# Minibinder design review: a probable zinc-binding domain-containing protein

The target is a probable zinc-binding domain-containing protein from Pseudomonadota.

Target sequence: MKQTDRPTTIPADPEQWTEENKQTLSYHFIREYTDKPYKCWRCHAESVFTAQDQKYTYEVKKANIDQQRLLCATCWSESHQIRAALEDCEEQWSAGKPQLQSNKPFLSRWLELLVALEAYVPYKPDTAKKNMLTKLLGNA

Starting minibinder: SVENMSREEIIREIRRFARALEALAERARRGPNLPYTIAVTKQSRILATFVKQLEEMSDEELKALYRRALYSYRKFANQ

Folding the sequences together gives this model.
Amino acid sequence: MKQTDRPTTIPADPEQWTEENKQTLSYHFIREYTDKPYKCWRCHAESVFTAQDQKYTYEVKKANIDQQRLLCATCWSESHQIRAALEDCEEQWSAGKPQLQSNKPFLSRWLELLVALEAYVPYKPDTAKKNMLTKLLGNA
Amino acid sequence: SVENMSREEIIREIRRFARALEALAERARRGPNLPYTIAVTKQSRILATFVKQLEEMSDEELKALYRRALYSYRKFANQ
Repeated sequence: MKQTDRPTTIPADPEQWTEENKQTLSYHFIREYTDKPYKCWRCHAESVFTAQDQKYTYEVKKANIDQQRLLCATCWSESHQIRAALEDCEEQWSAGKPQLQSNKPFLSRWLELLVALEAYVPYKPDTAKKNMLTKLLGNA
Repeated sequence: SVENMSREEIIREIRRFARALEALAERARRGPNLPYTIAVTKQSRILATFVKQLEEMSDEELKALYRRALYSYRKFANQ
């Protein structure tokens, strides 16, 4: 049996961060990244935000230093597919609102996507959009 | 403006920001926004760690900490 151990702690280089990240208290505090265990918010899978992934995320991808990993890779991918579909709904709505206001299959799909996304996020949904769609579906 | 503050004033203001960030973190824990809560709690805990060491820090270190404490407070207070 073959096993490769990787370091669970690696040096940080905060000079590679965005200028916004350099203004945070983390700039003075973080000298290294250490593996951070977490459970996926949606499926509860035991997951690890590895030190290596942290270094890549903050120093190469230039993500916000306060960004926390909430989803495993599978659920993250699913959430992005839902977000892309929601963007498509918004684009169609903006282009064809008068005809779409009575289009029950479109409105139902849009509402279903909003509800589906709620399983992937730890905050209350935007009820205004849901209320609008529910109202329109009642009239369609 | 931090350049015109005495060492004692800077330490007092850093302690004030630490209390303010902790208050924001406590309020956030009662609300629904977990990403905000995690972020503000992290910054509050970092600042609390430095607060234990303020009397040992140089004037330049205190000024840098003040600027970052102010930045963090403004960032989270405006959300």

All structures and effects on binding described here are computed estimates, and none has been tested by experiment.

## 1. Asn33Tyr + Thr49Ile + Phe50Ile

Binder Asn33 lies in a loop, and Thr49 and Phe50 in helix 2. Their contacts are unknown because the starting design cannot be placed reliably on the target.

The candidate ranks higher and becomes the best design so far. Tyr33 rests against target Tyr123, Ile49 against target Phe29, and Ile50 against target His28 and Phe29. Nonpolar contact with these rings plausibly anchors the binder, though no single mutation can be credited.

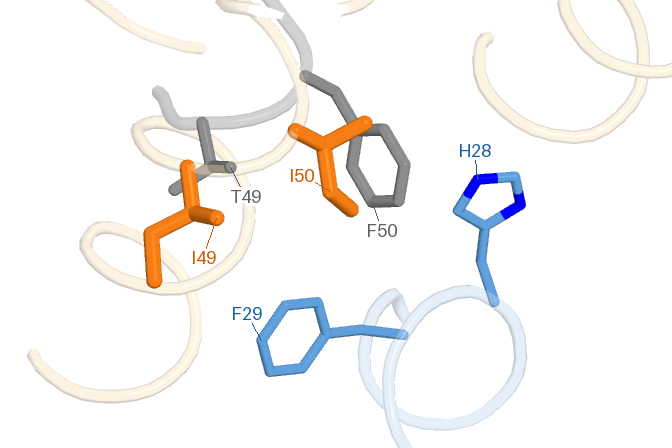
Phe50Ile and Thr49Ile beside target His28 and Phe29, with old side chains in gray, new ones in orange and target residues in blue. Here and below, any dashes link polar atoms that lie close in one sampled model; only those that persist from model to model count as bonds in the text.

## 2. Glu61Asp + Leu65Phe

Both positions are in binder helix 3, where Glu61 grazes target His28 and Leu65 packs against it.

Predicted affinity is far lower, and the mutations are dropped. No dependable binding arrangement emerges. Phenylalanine may be too bulky beside the histidine, although the shorter acid at position 61 could also contribute.

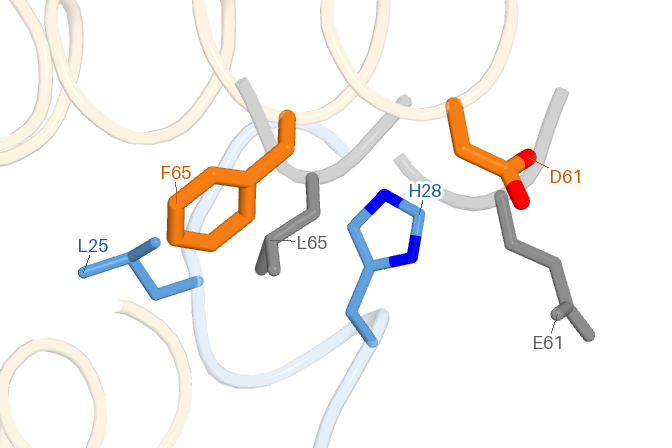
Leu65Phe and Glu61Asp near target Leu25 and His28.

## 3. Lys75Leu

Lys75, in binder helix 3, forms a salt bridge with target Asp66.

The mutation is predicted to be severely damaging, so lysine stays. The binder no longer has a well-defined position on the target. Leucine cannot pair with a carboxylate, which suggests that the charge pair helps hold the interface together at this stage.

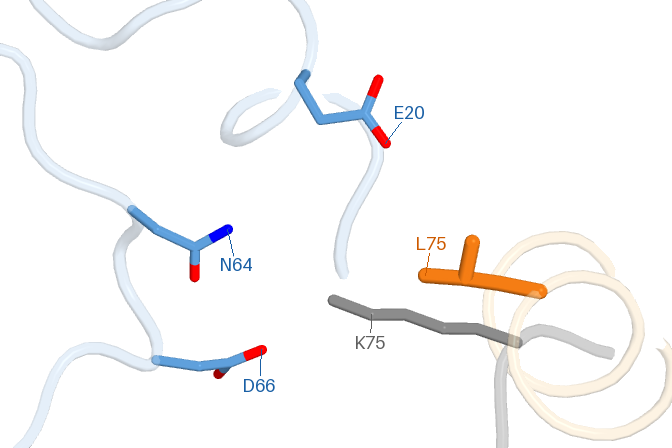
Lys75Leu with target Glu20, Asn64 and Asp66.

## 4. Ala39Tyr + Ser72Met

Ala39 in binder helix 2 sits against target Asp66, and Ser72 in helix 3 against target Leu25.

This candidate scores far below the best design so far and is set aside. Its placement is too uncertain to assign contacts. Both mutations put large side chains where small ones already reach the target, so either could force the surfaces apart.

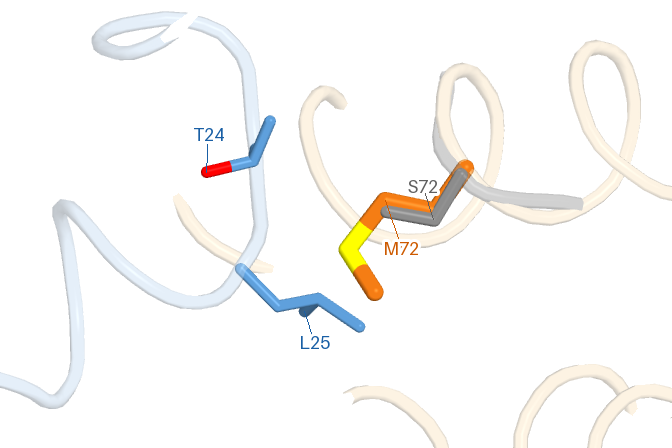
Ser72Met overlaid on the earlier design's pose, near target Thr24 and Leu25.

## 5. Asn4Gly + Lys42Leu

Binder Asn4 is a loop residue with no persistent target contact. Lys42, in helix 2, donates a hydrogen bond to the backbone of target Ile65.

Computed binding goes down sharply, and neither mutation is kept. The model finds no reliable complex. Losing the lysine's amino group is the likelier cause, but an effect of glycine on the binder's fold cannot be excluded.

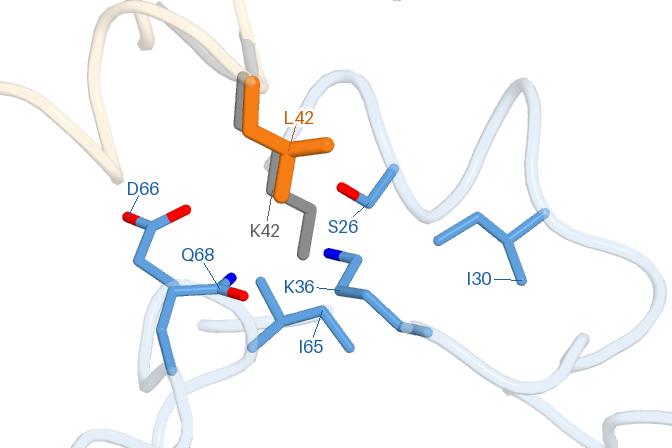
Lys42Leu among target residues including Lys36, Ile65 and Asp66.

## 6. Ile38Glu + Met57Ser

Ile38 in binder helix 2 lies against target Gln68, while the binder's loop residue Met57 just brushes target His28.

The pair ranks far lower and is not carried forward. The binding geometry becomes uncertain. Glutamate would bring negative charge close to target Asp66, a plausible penalty that cannot be separated from the loss of methionine.

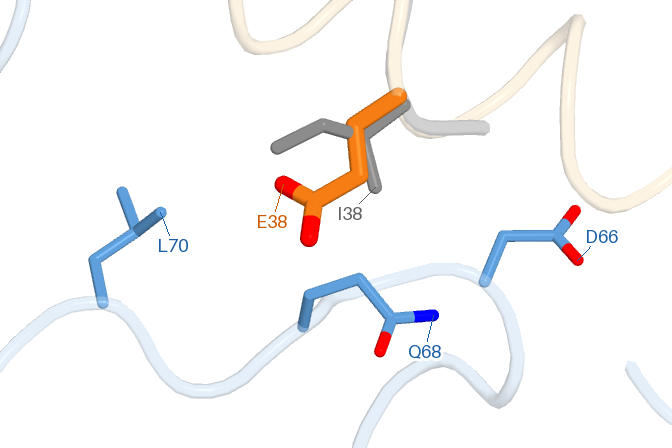
Ile38Glu overlaid on the earlier design's pose, with target Asp66, Gln68 and Leu70.

## 7. Arg68Phe

From binder helix 3, Arg68 hydrogen-bonds to the backbone of target Lys22 and runs along target Gln23, Thr24, Leu25 and Tyr27.

Predicted affinity is much lower, and arginine remains. No trustworthy pose is found. A rigid ring with no hydrogen-bond donor probably suits this stretch of exposed backbone poorly.

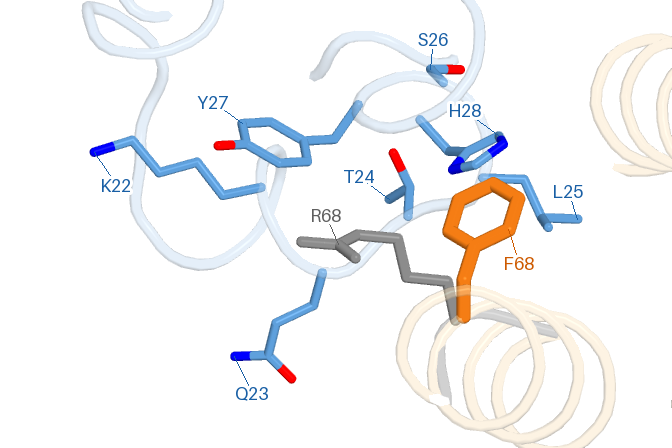
Arg68Phe overlaid on the earlier design's pose, beside target Lys22 through His28.

## 8. Leu34Lys + Ile50Leu

The binder's loop residue Leu34 touches target Trp41 and Pro122. Ile50, in helix 2, contacts target His28 and Phe29.

Together the mutations are predicted to be advantageous, and both are kept. Leu50 holds the same partners, while Lys34 has no stable contact. Binder Tyr33 gains a hydrogen bond to target Gln68 and packing with Pro122, and binder Lys42 settles against target Asp66. The Lys75 salt bridge disappears, so it is evidently dispensable in this setting. A small shift in how the binder sits may explain the gain, with either mutation potentially responsible.

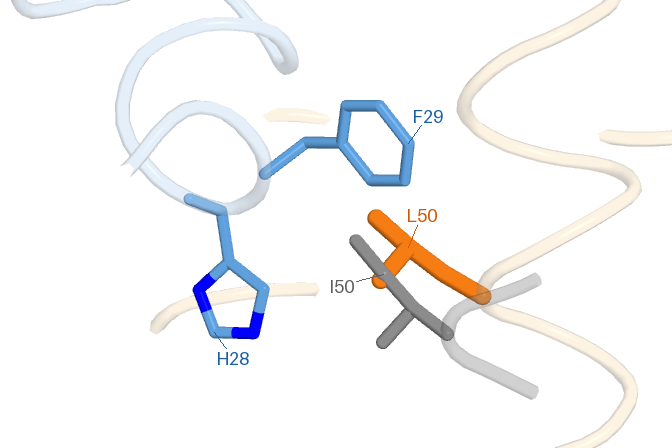
Ile50Leu beside target His28 and Phe29.

## 9. Ile38Tyr

Ile38, in binder helix 2, is in contact with target Gln68.

Computed binding goes up, making this the best design so far. Tyr38 spreads across target Asp66, Gln67 and Gln68, and binder Lys34 reaches target Pro122. Binder Tyr33 loses its contacts with target Gln68 and Pro122, and binder Lys42 its packing against target Asp66. The broad, uncharged ring appears to cover this polar loop well enough to outweigh those losses.

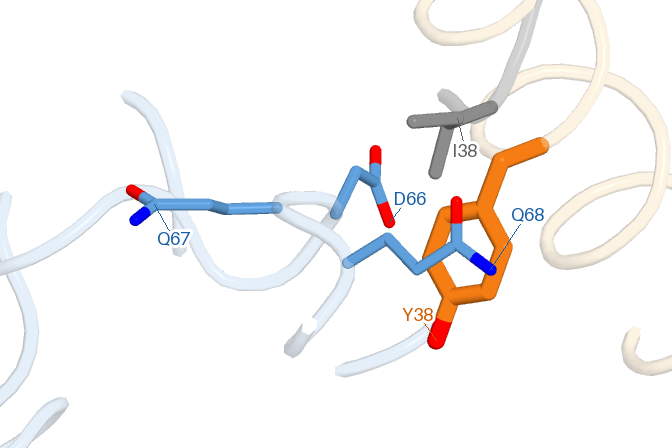
Ile38Tyr with target Asp66, Gln67 and Gln68.

## 10. Lys52Glu + Arg68Ser

Lys52 in binder helix 2 makes no lasting target contact. Arg68 in helix 3 still bonds to the backbone of target Lys22 and lies along Gln23, Thr24, Leu25 and Tyr27.

The candidate scores above the best design so far and replaces it. Ser68 hydrogen-bonds to target His28 and the Gln23 backbone while touching Leu25. The backbone of binder Ala64 also bonds to target His28. Binder Tyr33 regains target Gln68 and Pro122 as Lys34 leaves that proline. The small serine may let helix 3 approach more closely, though a contribution from Glu52 remains possible.

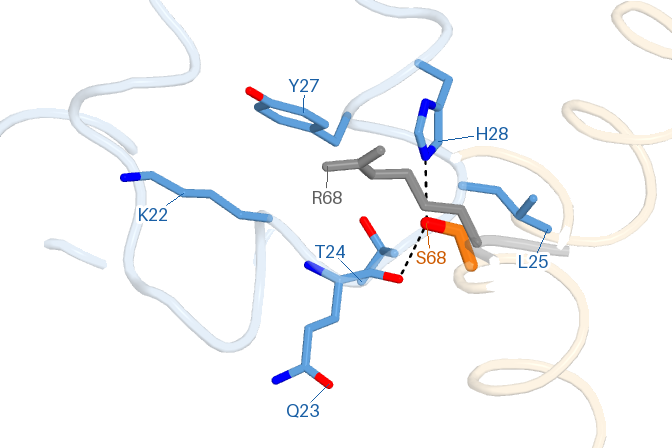
Arg68Ser among target residues including Lys22, Gln23, Leu25 and His28.

## 11. Ile46Gln

Binder Ile46, in helix 2, nestles against target Leu25, Ser26 and Phe29.

The mutation is predicted to be tolerated, with essentially no change in rank, and isoleucine is retained. Gln46 packs against target Ser26 and Phe29 and hydrogen-bonds to the serine's side chain and backbone. However, it gives up target Leu25, and binder Gln43 loses its own bond to Ser26. The gains and losses seem to cancel.

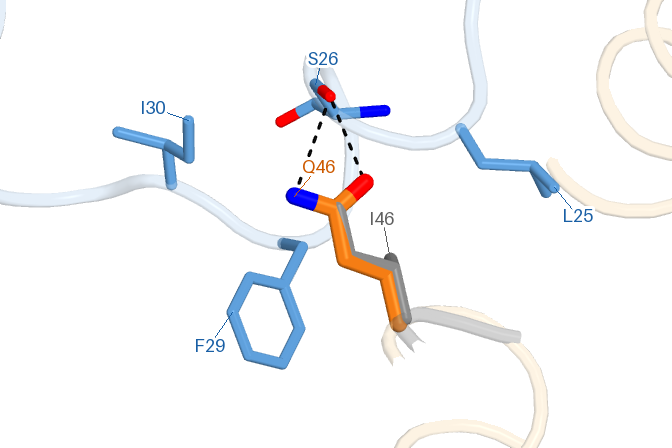
Ile46Gln with target Leu25, Ser26, Phe29 and Ile30.

## 12. Tyr38Glu + Ser68Arg

In the best design so far, Tyr38 in helix 2 covers target Asp66 through Gln68 and also hydrogen-bonds to target Lys36. Ser68 in helix 3 bonds to target His28 and the Gln23 backbone and touches Leu25.

The combination ranks much lower and is discarded. Glu38 touches only target Gln68. Arg68 recovers its bond to the target Lys22 backbone and the Lys75 salt bridge returns, but binder Tyr33 and Ala64 lose their hydrogen bonds to the target. Reduced loop coverage, an acid near target Asp66 and a displaced helix 3 could all contribute.

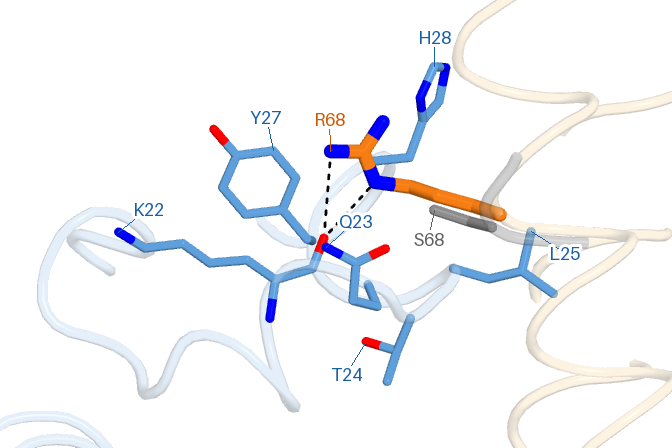
Ser68Arg among target residues including Lys22, Gln23, Tyr27 and His28.

## 13. Gln43Lys

Gln43 in binder helix 2 links separate parts of the target. It hydrogen-bonds to target Ser26, Asp66 and the Leu25 backbone, and packs against Leu25 and Asp66.

Predicted affinity is lower, so glutamine stays. Lys43 forms a salt bridge with target Asp66, keeps a bond to Ser26 and touches Thr24 and Leu25. The backbone bond is gone, however, and binder Tyr38 loses target Gln67. An amide, which both donates and accepts hydrogen bonds, probably fits this junction better than a charged donor.

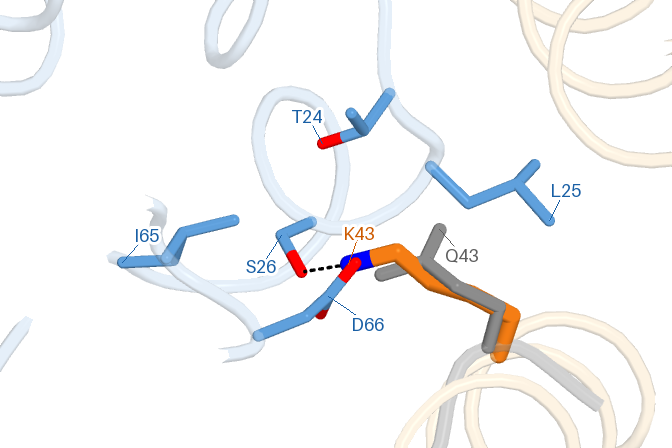
Gln43Lys with target Thr24, Leu25, Ser26, Ile65 and Asp66.

## 14. Tyr38Phe + Ile49Ala + Ala69Glu

In binder helix 2, Tyr38 bonds to target Lys36 and covers Asp66 through Gln68, while Ile49 meets target Phe29. Ala69 in helix 3 has only glancing contact with target Leu25.

The set is predicted to be strongly damaging and is not adopted. The modeled complex is too uncertain to show why. Removing the tyrosine hydroxyl, shrinking a hydrophobic contact and adding charge beside a leucine are each plausible costs.

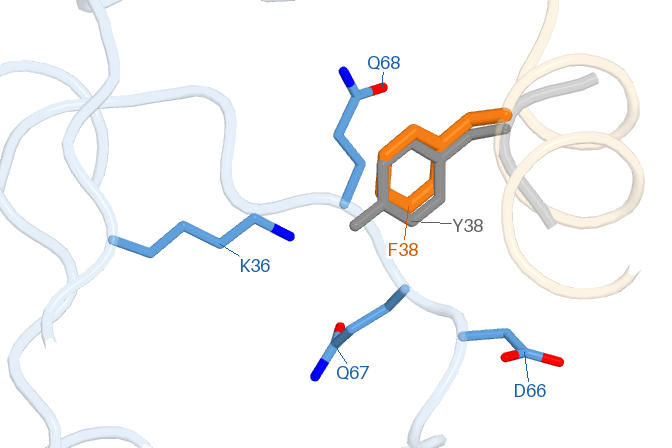
Tyr38Phe overlaid on the earlier design's pose, with target Lys36, Asp66, Gln67 and Gln68.

## 15. Leu50Ser

Leu50, in binder helix 2, leans on target Phe29.

Computed binding goes down steeply, and leucine is kept. Ser50 makes no consistent target contact. Binder Leu65 now meets target Phe29, but binder Tyr33 loses target Gln68 and Pro122, and binder Ala39 loses target Asp66. These distant changes suggest that hydrophobic bulk at position 50 helps set the position of the whole helix.

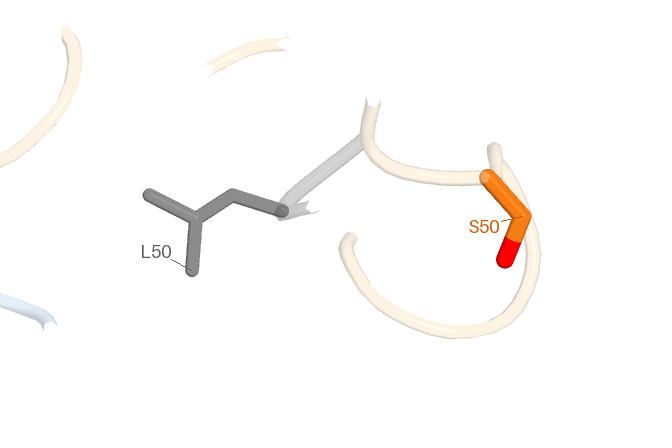
Leu50Ser with the old binder overlaid on the new pose and no target residue near enough to draw.

## 16. Ala39Leu

The methyl group of Ala39, in binder helix 2, abuts target Asp66.

This candidate scores far below the best design so far, which keeps its alanine. Leu39 still touches target Asp66, but binder Tyr38 no longer does, and binder Tyr33 loses its bond to target Gln68. Binder Lys42 ends up near the like charge of target Lys36. The extra bulk probably disturbs the fit around the loop, and a restored Lys75 salt bridge does not compensate.

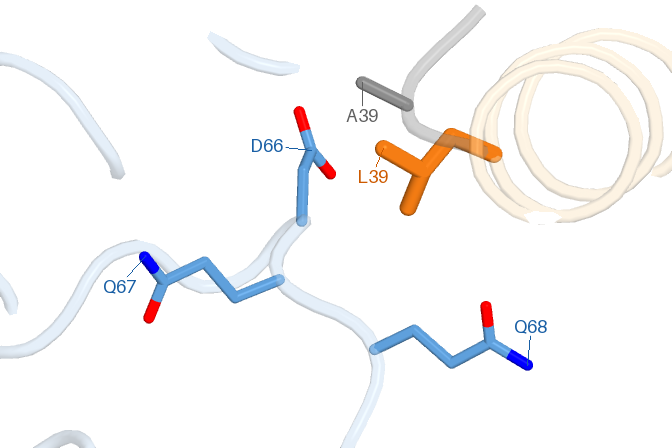
Ala39Leu beside target Asp66, Gln67 and Gln68.

## 17. Ile49Glu + Ser68Leu + Lys75Arg

Ile49 in binder helix 2 contacts target Phe29. In helix 3, Ser68 bonds to target His28 and the Gln23 backbone and touches Leu25, while Lys75 only skims target Glu20 and Asp66.

The candidate ranks far lower, and none of its mutations is kept. It has no convincing placement on the target. A carboxylate against an aromatic ring and the loss of serine's hydrogen bonds are both likely liabilities, but the individual effects are unresolved.

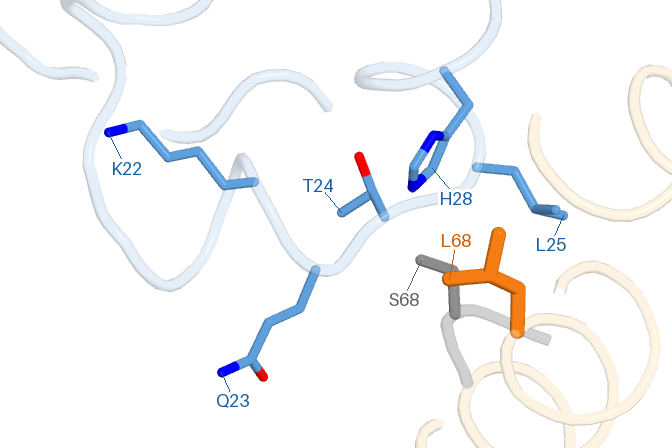
Ser68Leu with target Lys22, Gln23, Thr24, Leu25 and His28.

## The final design and what the predictions favor

Candidate 10 is the best overall. It ranks far higher than the starting design, has a confidently predicted interface, and carries Asn33Tyr + Leu34Lys + Ile38Tyr + Thr49Ile + Phe50Leu + Lys52Glu + Arg68Ser.

Final sequence: SVENMSREEIIREIRRFARALEALAERARRGPYKPYTYAVTKQSRILAILVEQLEEMSDEELKALYRSALYSYRKFANQ

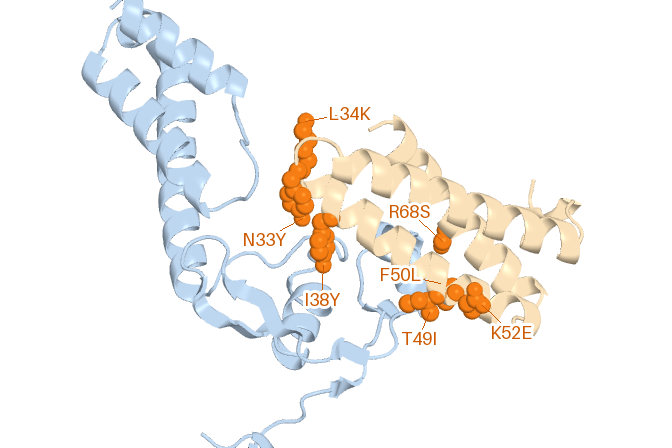
The final complex, with the target in pale blue, the binder in pale orange and side chains that differ from the start as orange spheres.

Around target Leu25, His28 and Phe29, the predictions favor aliphatic side chains, supplied by binder Ile46, Leu47, Ile49, Leu50 and Leu65. The clearest evidence is at position 50, where serine alone is very costly. Position 46 also accepts glutamine, probably because target Ser26 offers it hydrogen bonds.

Along the target loop from Ile65 to Gln68, they favor tyrosine at binder position 38, a small residue at 39, lysine at 42 and glutamine at 43, which ties the loop to target Leu25 and Ser26. Binder Tyr33 extends this surface to target Pro122. Near target Gln23 and His28, a small hydrogen-bonding residue appears to suit binder position 68, with binder Tyr71 bonding to target Glu20 nearby. Support for Tyr33, Lys42, Ile49, Leu65 and Ser68 comes only from combined mutations and modeled contacts.

The predictions disfavor added bulk at binder position 39, large nonpolar residues at 68 and a small polar residue at 50. Acids at 38 or 49 also look unfavorable, though neither is tested alone. A new salt bridge to target Asp66 is not enough by itself: predicted affinity is highest when the surrounding packing and hydrogen bonds stay intact.